Nanobody design against a Bacteroidota carboxypeptidase regulatory-like domain-containing protein

Target sequence: MKIRNLLWMLLLPALLAGCKTEVIPSGDLFITTRYEGMAENNVEVWVYESWQQFQGYEYLVSGFTNDYGEITFTDLEPGKYYLEAEKEKSSYFVLSKVDSVEIVDGRQTNKILNLESPAK

Starting nanobody, numbered sequentially like the target: QVQLQESGGGLVQPGGSLRLSCAASGDPDYGPFFGWYRQSPGKQRELVATITHFWSYQHVYSVKGRFTISRENAKNAWYLQMNSLKPEDTGVYYCHASPDSTNASWGQGTQVTVSS

The two are predicted to dock like this:
């Protein structure tokens, strides 16, 4: 009696769980950082989920571009993100870019961040 | 469209201090570069200081160590604290916001006069 009920309930939830979607919508973001048309390495890149989180320094993920000026962020939920890239070239010289991007389910989104210096 | 409003200029004696303020309204996402230029009588306008989200810089050597730029994100505002003021600091100070090295939005300017 008890064992029959236990087996039936255990099998039923497992079968239903096994048939349901295990796929969570996600996309990847591939970023290239450039300055004056050339790859810029060692750029710190921050990804924010909203403007308010950007204003509050509340980033989702961050990292540095490699020697080719490249970084990938994986498994992002679809939607709009704000991007910030900065590199201090010297104590008097900073590169920066703020931008946005749309992440699409099941795809890699490629984004080029053309870093700038202050207006003269 | 961002609109920028300066305040805090005035007349001050040499060695004195002033704090300039810039408030942004409208669409304030005209970053990442925010800062201050100045134009002295008979001279070209020059970039004094810049601030980004994480870093700040002084661009005019003669103000090194005397001026400090800061920002207050909750108010969409940035500031120039000017200490140990000298007569050569006299001029019109403009706040700016820019996305790159060639474009900027400007305030109307605030006069700073340093004289005895």
């Amino acid at each position: 009696m008890k064992i029959r009920n236990l087996l039936w309930m255990l099998l039923l939830p497992a079968l239903l769980a096994g048939c349901k979607t295990e796929v969570i919508p996600s996309g990847d973001l591939f970023i290239t950082t450039r300055y004056e048309g050339m790859a810029e390495n060692n750029v710190e890149v921050w990804v924010y989920e909203s403007w308010q989180q950007f204003q509050g320094y509340e980033y989702l993920v961050s990292g540095f571009t490699n020697d080719y000026g490249e970084i990938t962020f994986t498994d992002l939920e679809p939607g709009k993100y704000y991007l910030e890239a900065e590199k201090e070239k010297s104590s008097y010289f900073v590169l920066s870019k703020v931008d946005s991007v749309e992440i699409v389910d099941g795809r890699q989104t490629n984004k080029i961040l053309n870093l700038e210096s202050p207006a003269k | 469209q961002v609109q920028l409003q300066e305040s805090g200029g005035g007349l001050v004696q040499p060695g004195g201090s002033l704090r300039l303020s810039c408030a942004a309204s409208g669409d304030p996402d005209y970053g990442p570069f925010f800062g201050w230029y100045r134009q002295s009588p008979g001279k070209q306008r020059e970039l004094v200081a810049t601030i980004t989200h994480f870093w700040s810089y002084q661009h005019v050597y003669s103000v090194k160590g005397r001026f400090t730029i800061s920002r207050e994100n909750a108010k969409n505002a940035w500031y120039l604290q000017m200490n140990s003021l000298k007569p050569e600091d006299t001029g019109v100070y403009y706040c700016h916001a820019s996305p790159d090295s060639t474009n900027a939005s400007w305030g109307q300017g605030t006069q700073v006069t340093v004289s005895s």

All structures and effects on binding described here were computed, and none was measured.

Step 1. P32Y, in the binder's CDR1, was predicted to weaken binding. The proline had rested against target strand residues S96 and K97, and with tyrosine the complex could not be modelled reliably. The larger side chain may not have fitted, or the loop may have needed proline's rigidity.

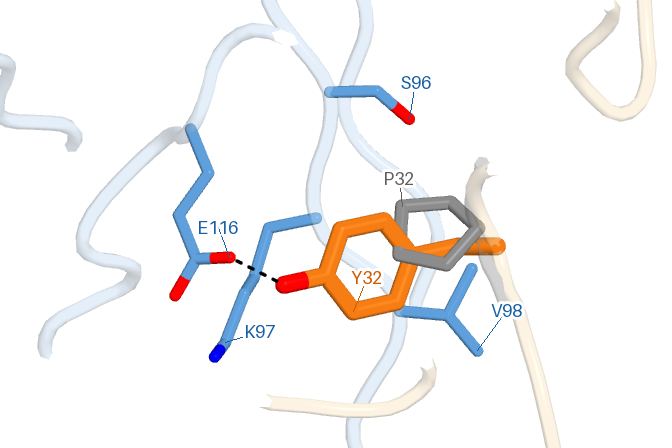
P32Y near target S96, K97, V98 and E116, with the old side chain gray, the new one orange and target residues blue. Dashes in these pictures mark polar contacts in a single prediction; a bond that most other predictions lack is treated as absent in the text.

Step 2. Replacing the binder's F54 in CDR2 with tyrosine (F54Y) lowered predicted binding. The phenylalanine had lain against target W46, Y57, E84 and E86. Although tyrosine adds only a hydroxyl, the binder's position became uncertain, leaving no dependable contacts to explain the loss.

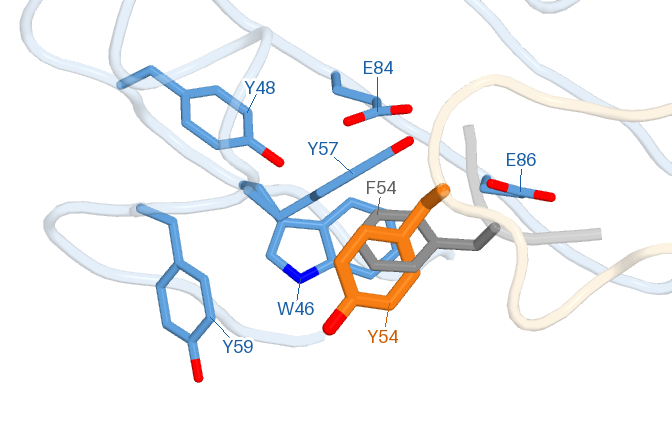
F54Y with target W46, Y48, Y57, E84 and E86.

Step 3. Y57I, also in the binder's CDR2, was predicted to strengthen binding greatly and entered the working design. The tyrosine had pressed against target E88, S91, Y92 and V94, whereas isoleucine only grazed E88, S91 and V94. Binder W55 also lost its hydrogen bond to target E88. Lost contacts do not explain a gain, but removing the bulky ring may have let neighbouring residues settle closer to the target.

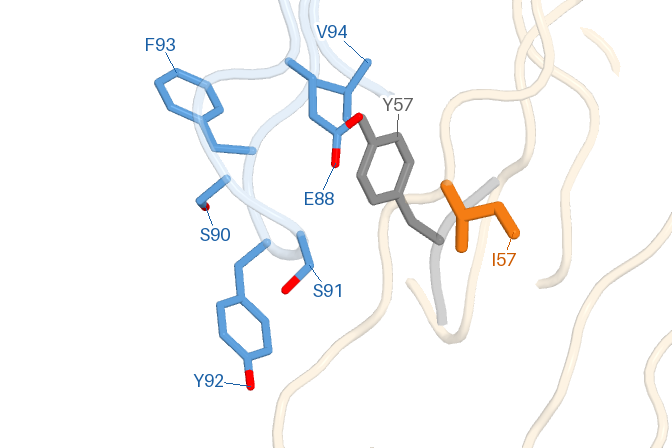
Y57I beside target E88, S91, Y92 and V94.

Step 4. With D100F in CDR3, predicted binding weakened. The aspartate had only brushed target E116, while phenylalanine reached target W51, Y82, V98, D99 and S100. Binder P32 gained contact with target K97, but binder Y37 lost its hydrogen bond to the backbone of target A119. That loss may have outweighed the new packing.

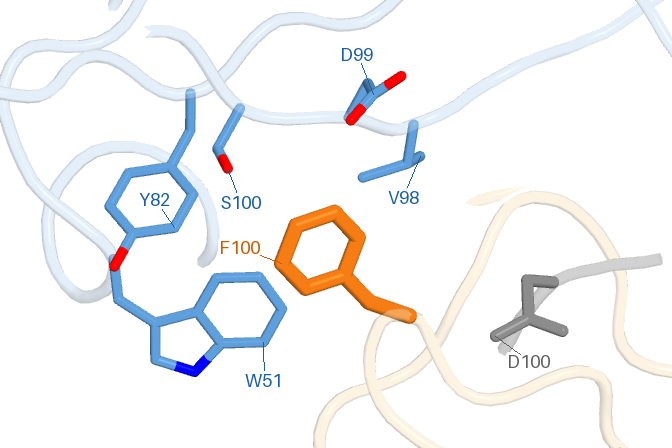
D100F near target W51, Y82, V98, D99 and S100, with the old binder laid onto the new pose.

Step 5. The CDR1 replacement F33V was predicted to weaken binding sharply. The phenylalanine had spanned target S96 and the loop residues E116, S117 and P118. Valine gave no trustworthy binding geometry, perhaps because it is too short to bridge strand and loop.

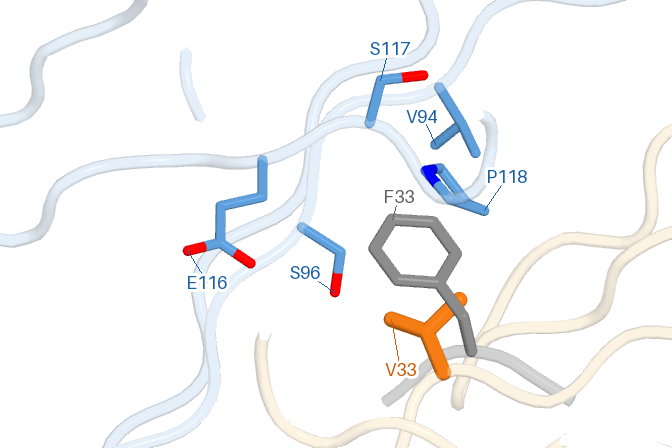
F33V with target V94, S96, E116, S117 and P118.

Step 6. D29S, in CDR1, gave weaker predicted binding. The aspartate had leaned on W51 in a target helix, and serine made no lasting contact with the target. Losing that contact may have mattered, as might a change in loop shape.

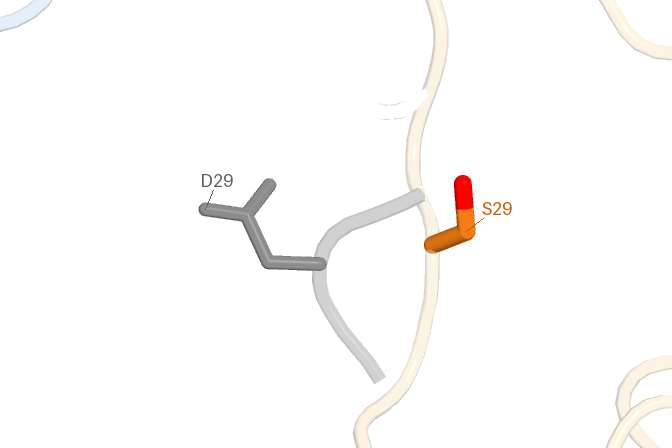
D29S, with the old binder laid onto the new pose and no target residue close enough to draw.

Step 7. Binding was also predicted to weaken with Q58D in CDR2. The glutamine had hydrogen-bonded to the backbone of target Y92 and V94 while nestling against Y92, F93, V94 and P118. Aspartate kept only a faint contact with Y92, and a new backbone hydrogen bond from binder N73 to target Q55 did not make up the difference. Aspartate is shorter and lacks the amide's hydrogen-bond donor, which probably left it unable to engage the same backbone groups.

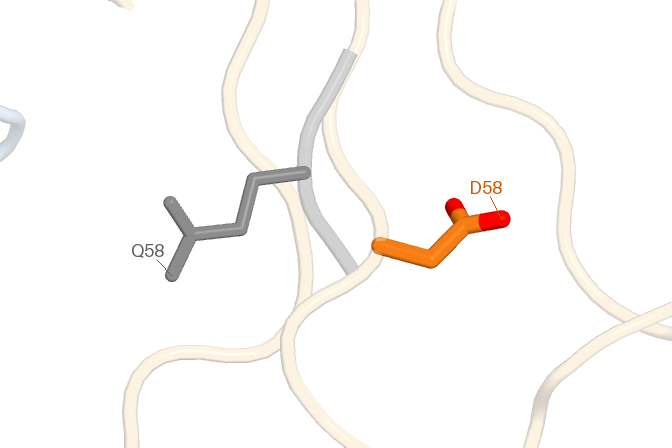
Q58D, with the old binder laid onto the new pose and no target residue near enough to show.

Step 8. S56R, in CDR2, caused a large drop in predicted binding. The serine had hydrogen-bonded to target E86 and touched V94. Arginine contacted both and formed a salt bridge with target E88, but gave up the E86 hydrogen bond. Binder Y37 also switched its hydrogen bond from the backbone of target A119 to that of P118. The long side chain may have displaced the binder at a cost the salt bridge could not repay.

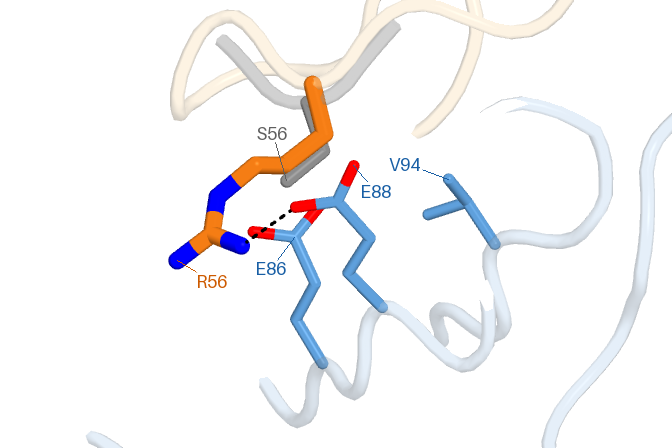
S56R with target E86, E88 and V94.

Step 9. D29Q in CDR1 and S56G in CDR2, made together, were predicted to weaken binding substantially. Neither new residue held a stable contact, so the packing on target W51 and the serine's contacts with target E86 and V94 disappeared. Binder F54 gained a backbone hydrogen bond to target E84. The two effects cannot be separated, though the result fits a role for the serine's hydroxyl.

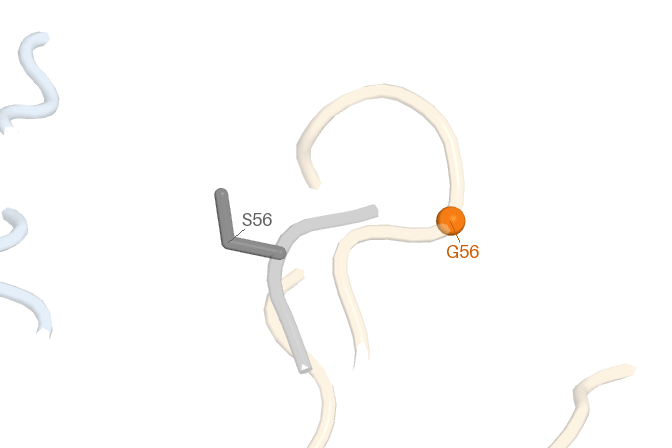
S56G, with the old binder laid onto the new pose and no target residue within drawing distance.

Step 10. F54R in the binder's CDR2 was predicted to strengthen binding and joined Y57I in the working design. The phenylalanine had been packing against target W46, Y57 and E84. Arginine lay along W46, E84 and E86, hydrogen-bonded to target Y48 and made a salt bridge with E84. This mixed aromatic and acidic surface plausibly suits a long side chain with a positive tip, which neither phenylalanine nor tyrosine offers.

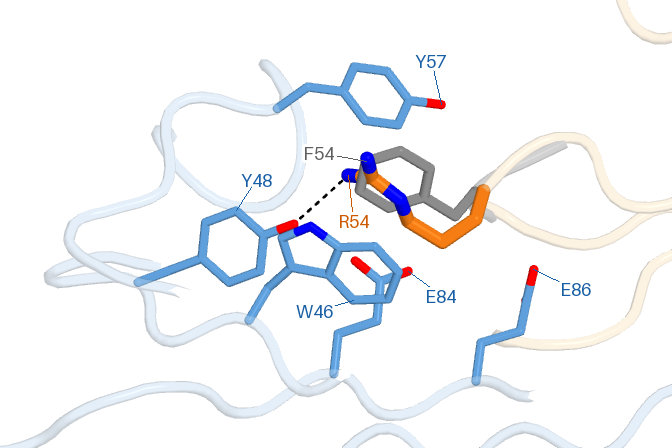
F54R among target W46, Y48, Y57, E84 and E86.

Step 11. Predicted binding fell steeply with Q58Y in CDR2. Tyrosine touched target Y92 and A119 but lost glutamine's hydrogen bonds to the backbone of Y92 and V94. Other contacts went too, including the backbone pairing of binder H59 with target S91. With both a shorter and a bulkier residue faring worse, glutamine's length and amide seemed well matched to this site.

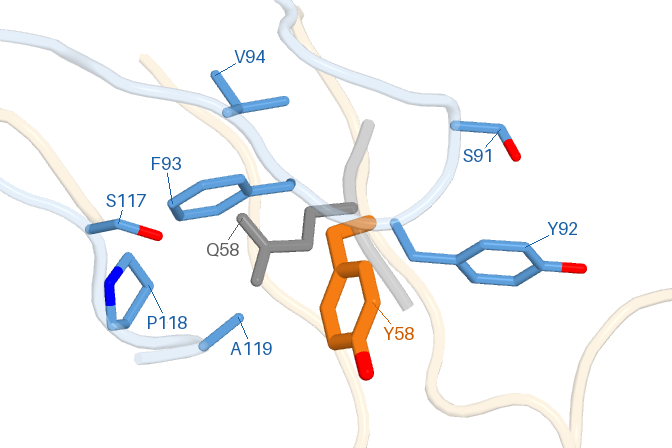
Q58Y beside target S91, Y92, F93, V94, P118 and A119.

Step 12. T52G, in CDR2, was predicted to make binding much weaker. The threonine had both packed against and hydrogen-bonded to target E86. Glycine can do neither with a side chain and may also have loosened the loop, and no convincing arrangement of the complex emerged.

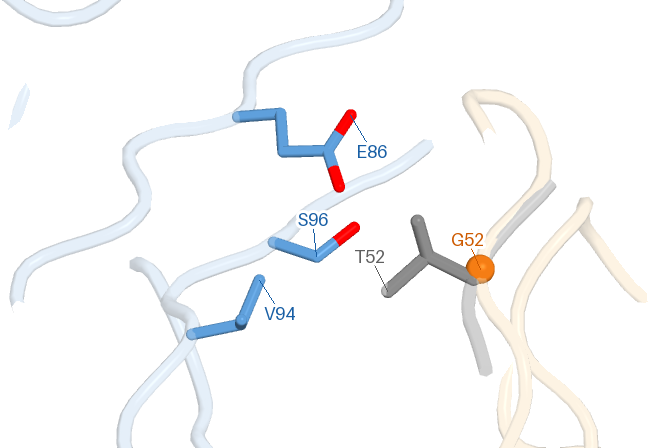
T52G with target E86, V94 and S96.

Step 13. The CDR3 replacement S101W left predicted binding about the same, and the working design kept serine. The serine's backbone had hydrogen-bonded to target E116, whereas tryptophan found no consistent partner. That bond apparently contributed little.

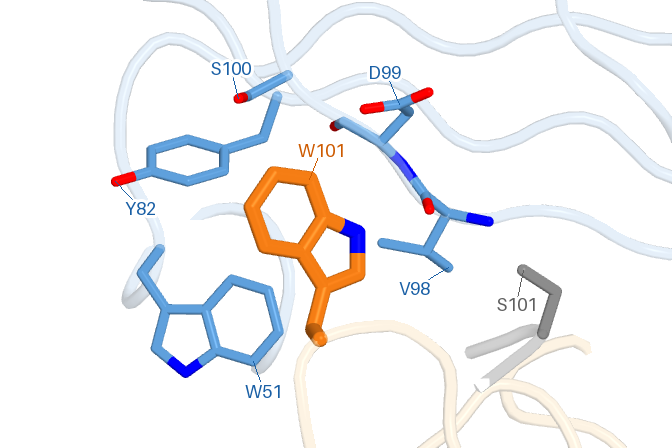
S101W and target W51, Y82, V98, D99 and S100, with the old binder laid onto the new pose.

Step 14. H53F in CDR2 markedly weakened predicted binding. The histidine had sat against target F54, Y57 and E84, hydrogen-bonding to E84 and to the backbone of F54. Phenylalanine packed on target F54 and V98 and kept a bond from its own backbone to target Y57, but lost both side-chain hydrogen bonds. The site seemed to need polar groups that a plain ring cannot supply.

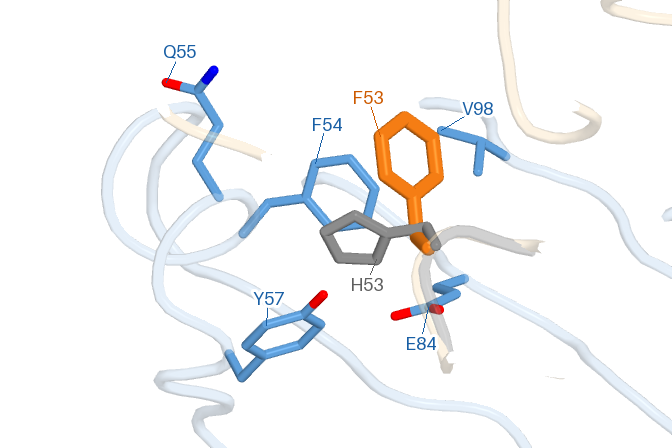
H53F with target F54, Q55, Y57, E84 and V98.

Step 15. H53R in CDR2 and D100F in CDR3 were together predicted to strengthen binding, and both entered the working design. Arginine preserved histidine's contacts with target F54 and Y57 and turned the E84 hydrogen bond into a salt bridge. Phenylalanine traded aspartate's glancing contact with target E116 for packing on W51, Y82, V98 and D99. Binder W55 lost a hydrogen bond to target Y57.

Unlike in step 4, binder Y37 kept its bond to target A119. D100F had been unfavorable alone, but that was before F54R, and H53R was never tested alone, so neither replacement can be given the credit.

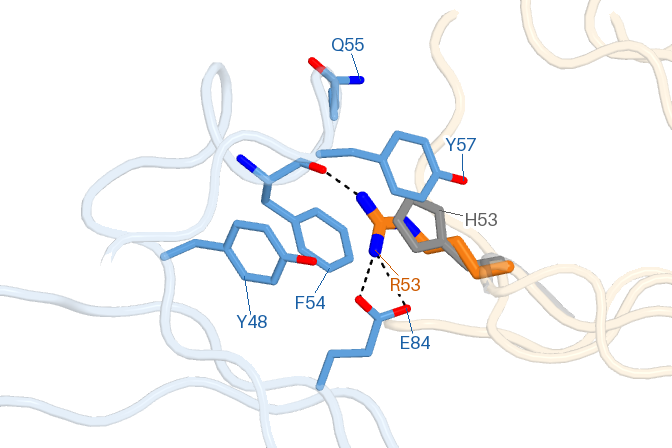
H53R with target Y48, F54, Q55, Y57 and E84.

Step 16. T52N, in CDR2, brought a large predicted loss of binding. Asparagine still hydrogen-bonded to target E86 but no longer packed against it. New contacts from binder F33 to target V94 and from binder Q58 to target S117 did not compensate. Threonine's compact, branched shape probably mattered alongside its hydroxyl.

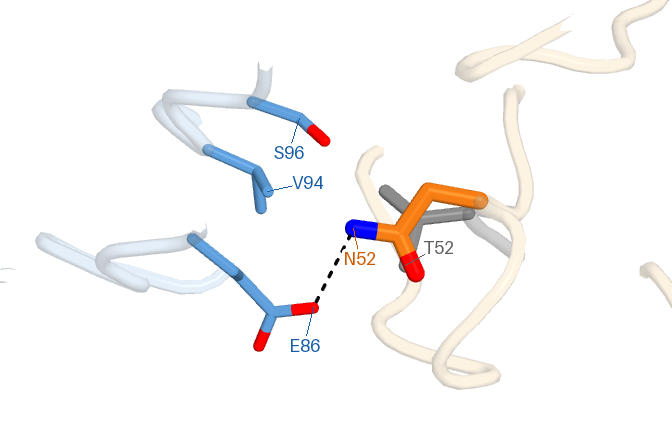
T52N near target E86, V94 and S96.

Step 17. D29N in CDR1 made no appreciable difference to predicted binding and was not kept. By now the aspartate only skimmed target W51, and asparagine made no persistent contact. There may have been less to lose than in step 6, or asparagine's similar shape may have preserved the loop better than serine.

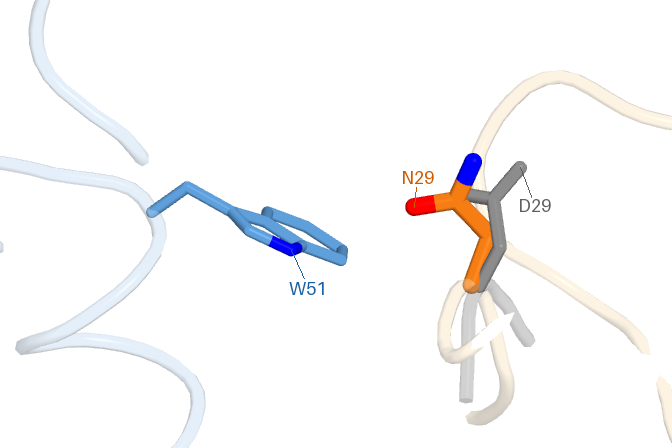
D29N and target W51.

Step 18. Binding was predicted to weaken greatly with R53Y in CDR2. Like phenylalanine in step 14, tyrosine packed on target F54 and V98, losing arginine's salt bridge with E84 and its hydrogen bond to the F54 backbone. Binder R71 also lost its bond to target Y57, and binder F100 its contact with target Y82. A hydroxyl on the ring apparently could not stand in for the nitrogen donors of histidine or arginine.

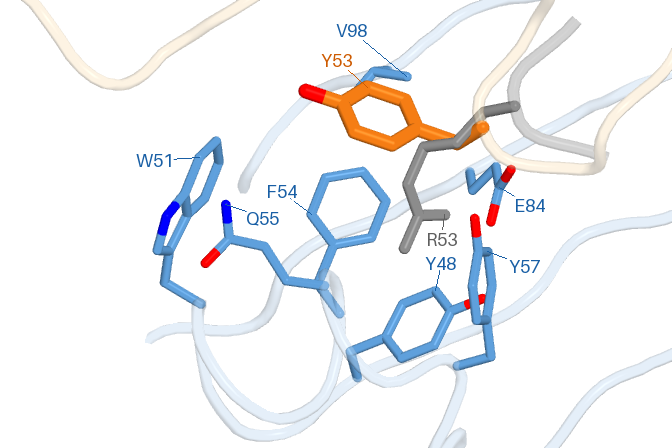
R53Y with target W51, F54, Y57, E84 and V98.

Step 19. T52R in CDR2 severely weakened predicted binding. Threonine's close fit against target E86 gave way to a complex with no well-defined placement. Although its charge complements glutamate, arginine was probably too large here.

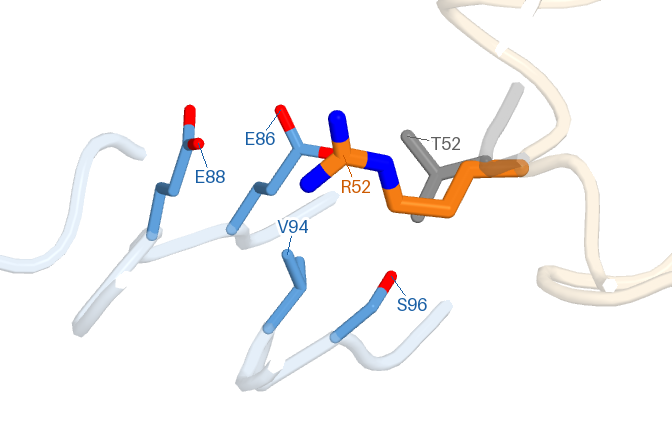
T52R with target E86, E88, V94 and S96.

The best design overall came from step 15 and carried H53R, F54R, Y57I and D100F. It was predicted to bind much more strongly than the starting nanobody, with a confidently modelled interface.

Final sequence: QVQLQESGGGLVQPGGSLRLSCAASGDPDYGPFFGWYRQSPGKQRELVATITRRWSIQHVYSVKGRFTISRENAKNAWYLQMNSLKPEDTGVYYCHASPFSTNASWGQGTQVTVSS

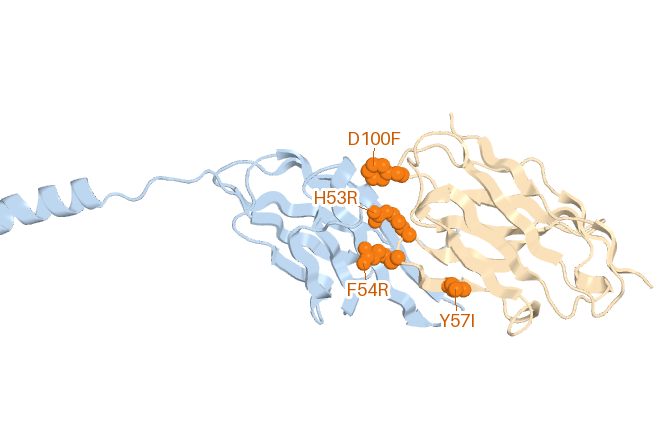
The final complex, with the target pale blue, the binder pale orange and side chains that differ from the start as orange spheres.

For this target, the predictions favor an interface centred on CDR2, meeting the acidic strand residues E84 and E86. Arginines at binder positions 53 and 54 both paired with target E84 while packing against nearby aromatics. Beside target E86, the preference was for small hydroxyl-bearing residues, binder T52 and S56. Binder Q58 supplied an amide for the backbone of target Y92 and V94, and binder position 57 did far better with isoleucine than with tyrosine.

Around that core, the predictions favor keeping binder P32 against target S96 and K97, and binder F33 across target S96 and E116 to P118. Framework residue Y37 held the backbone of target A119 in the best design. Binder F100 covered target W51, Y82 and V98, but was favored only in the company of R53 and R54.

The changes to avoid are phenylalanine or tyrosine at binder position 53, tyrosine at 32 or 54, valine at 33, serine at 29, and any of the tested substitutes for T52 or Q58. An acidic surface also did not justify arginine everywhere: at binder positions 52 and 56, it was predicted to weaken binding greatly.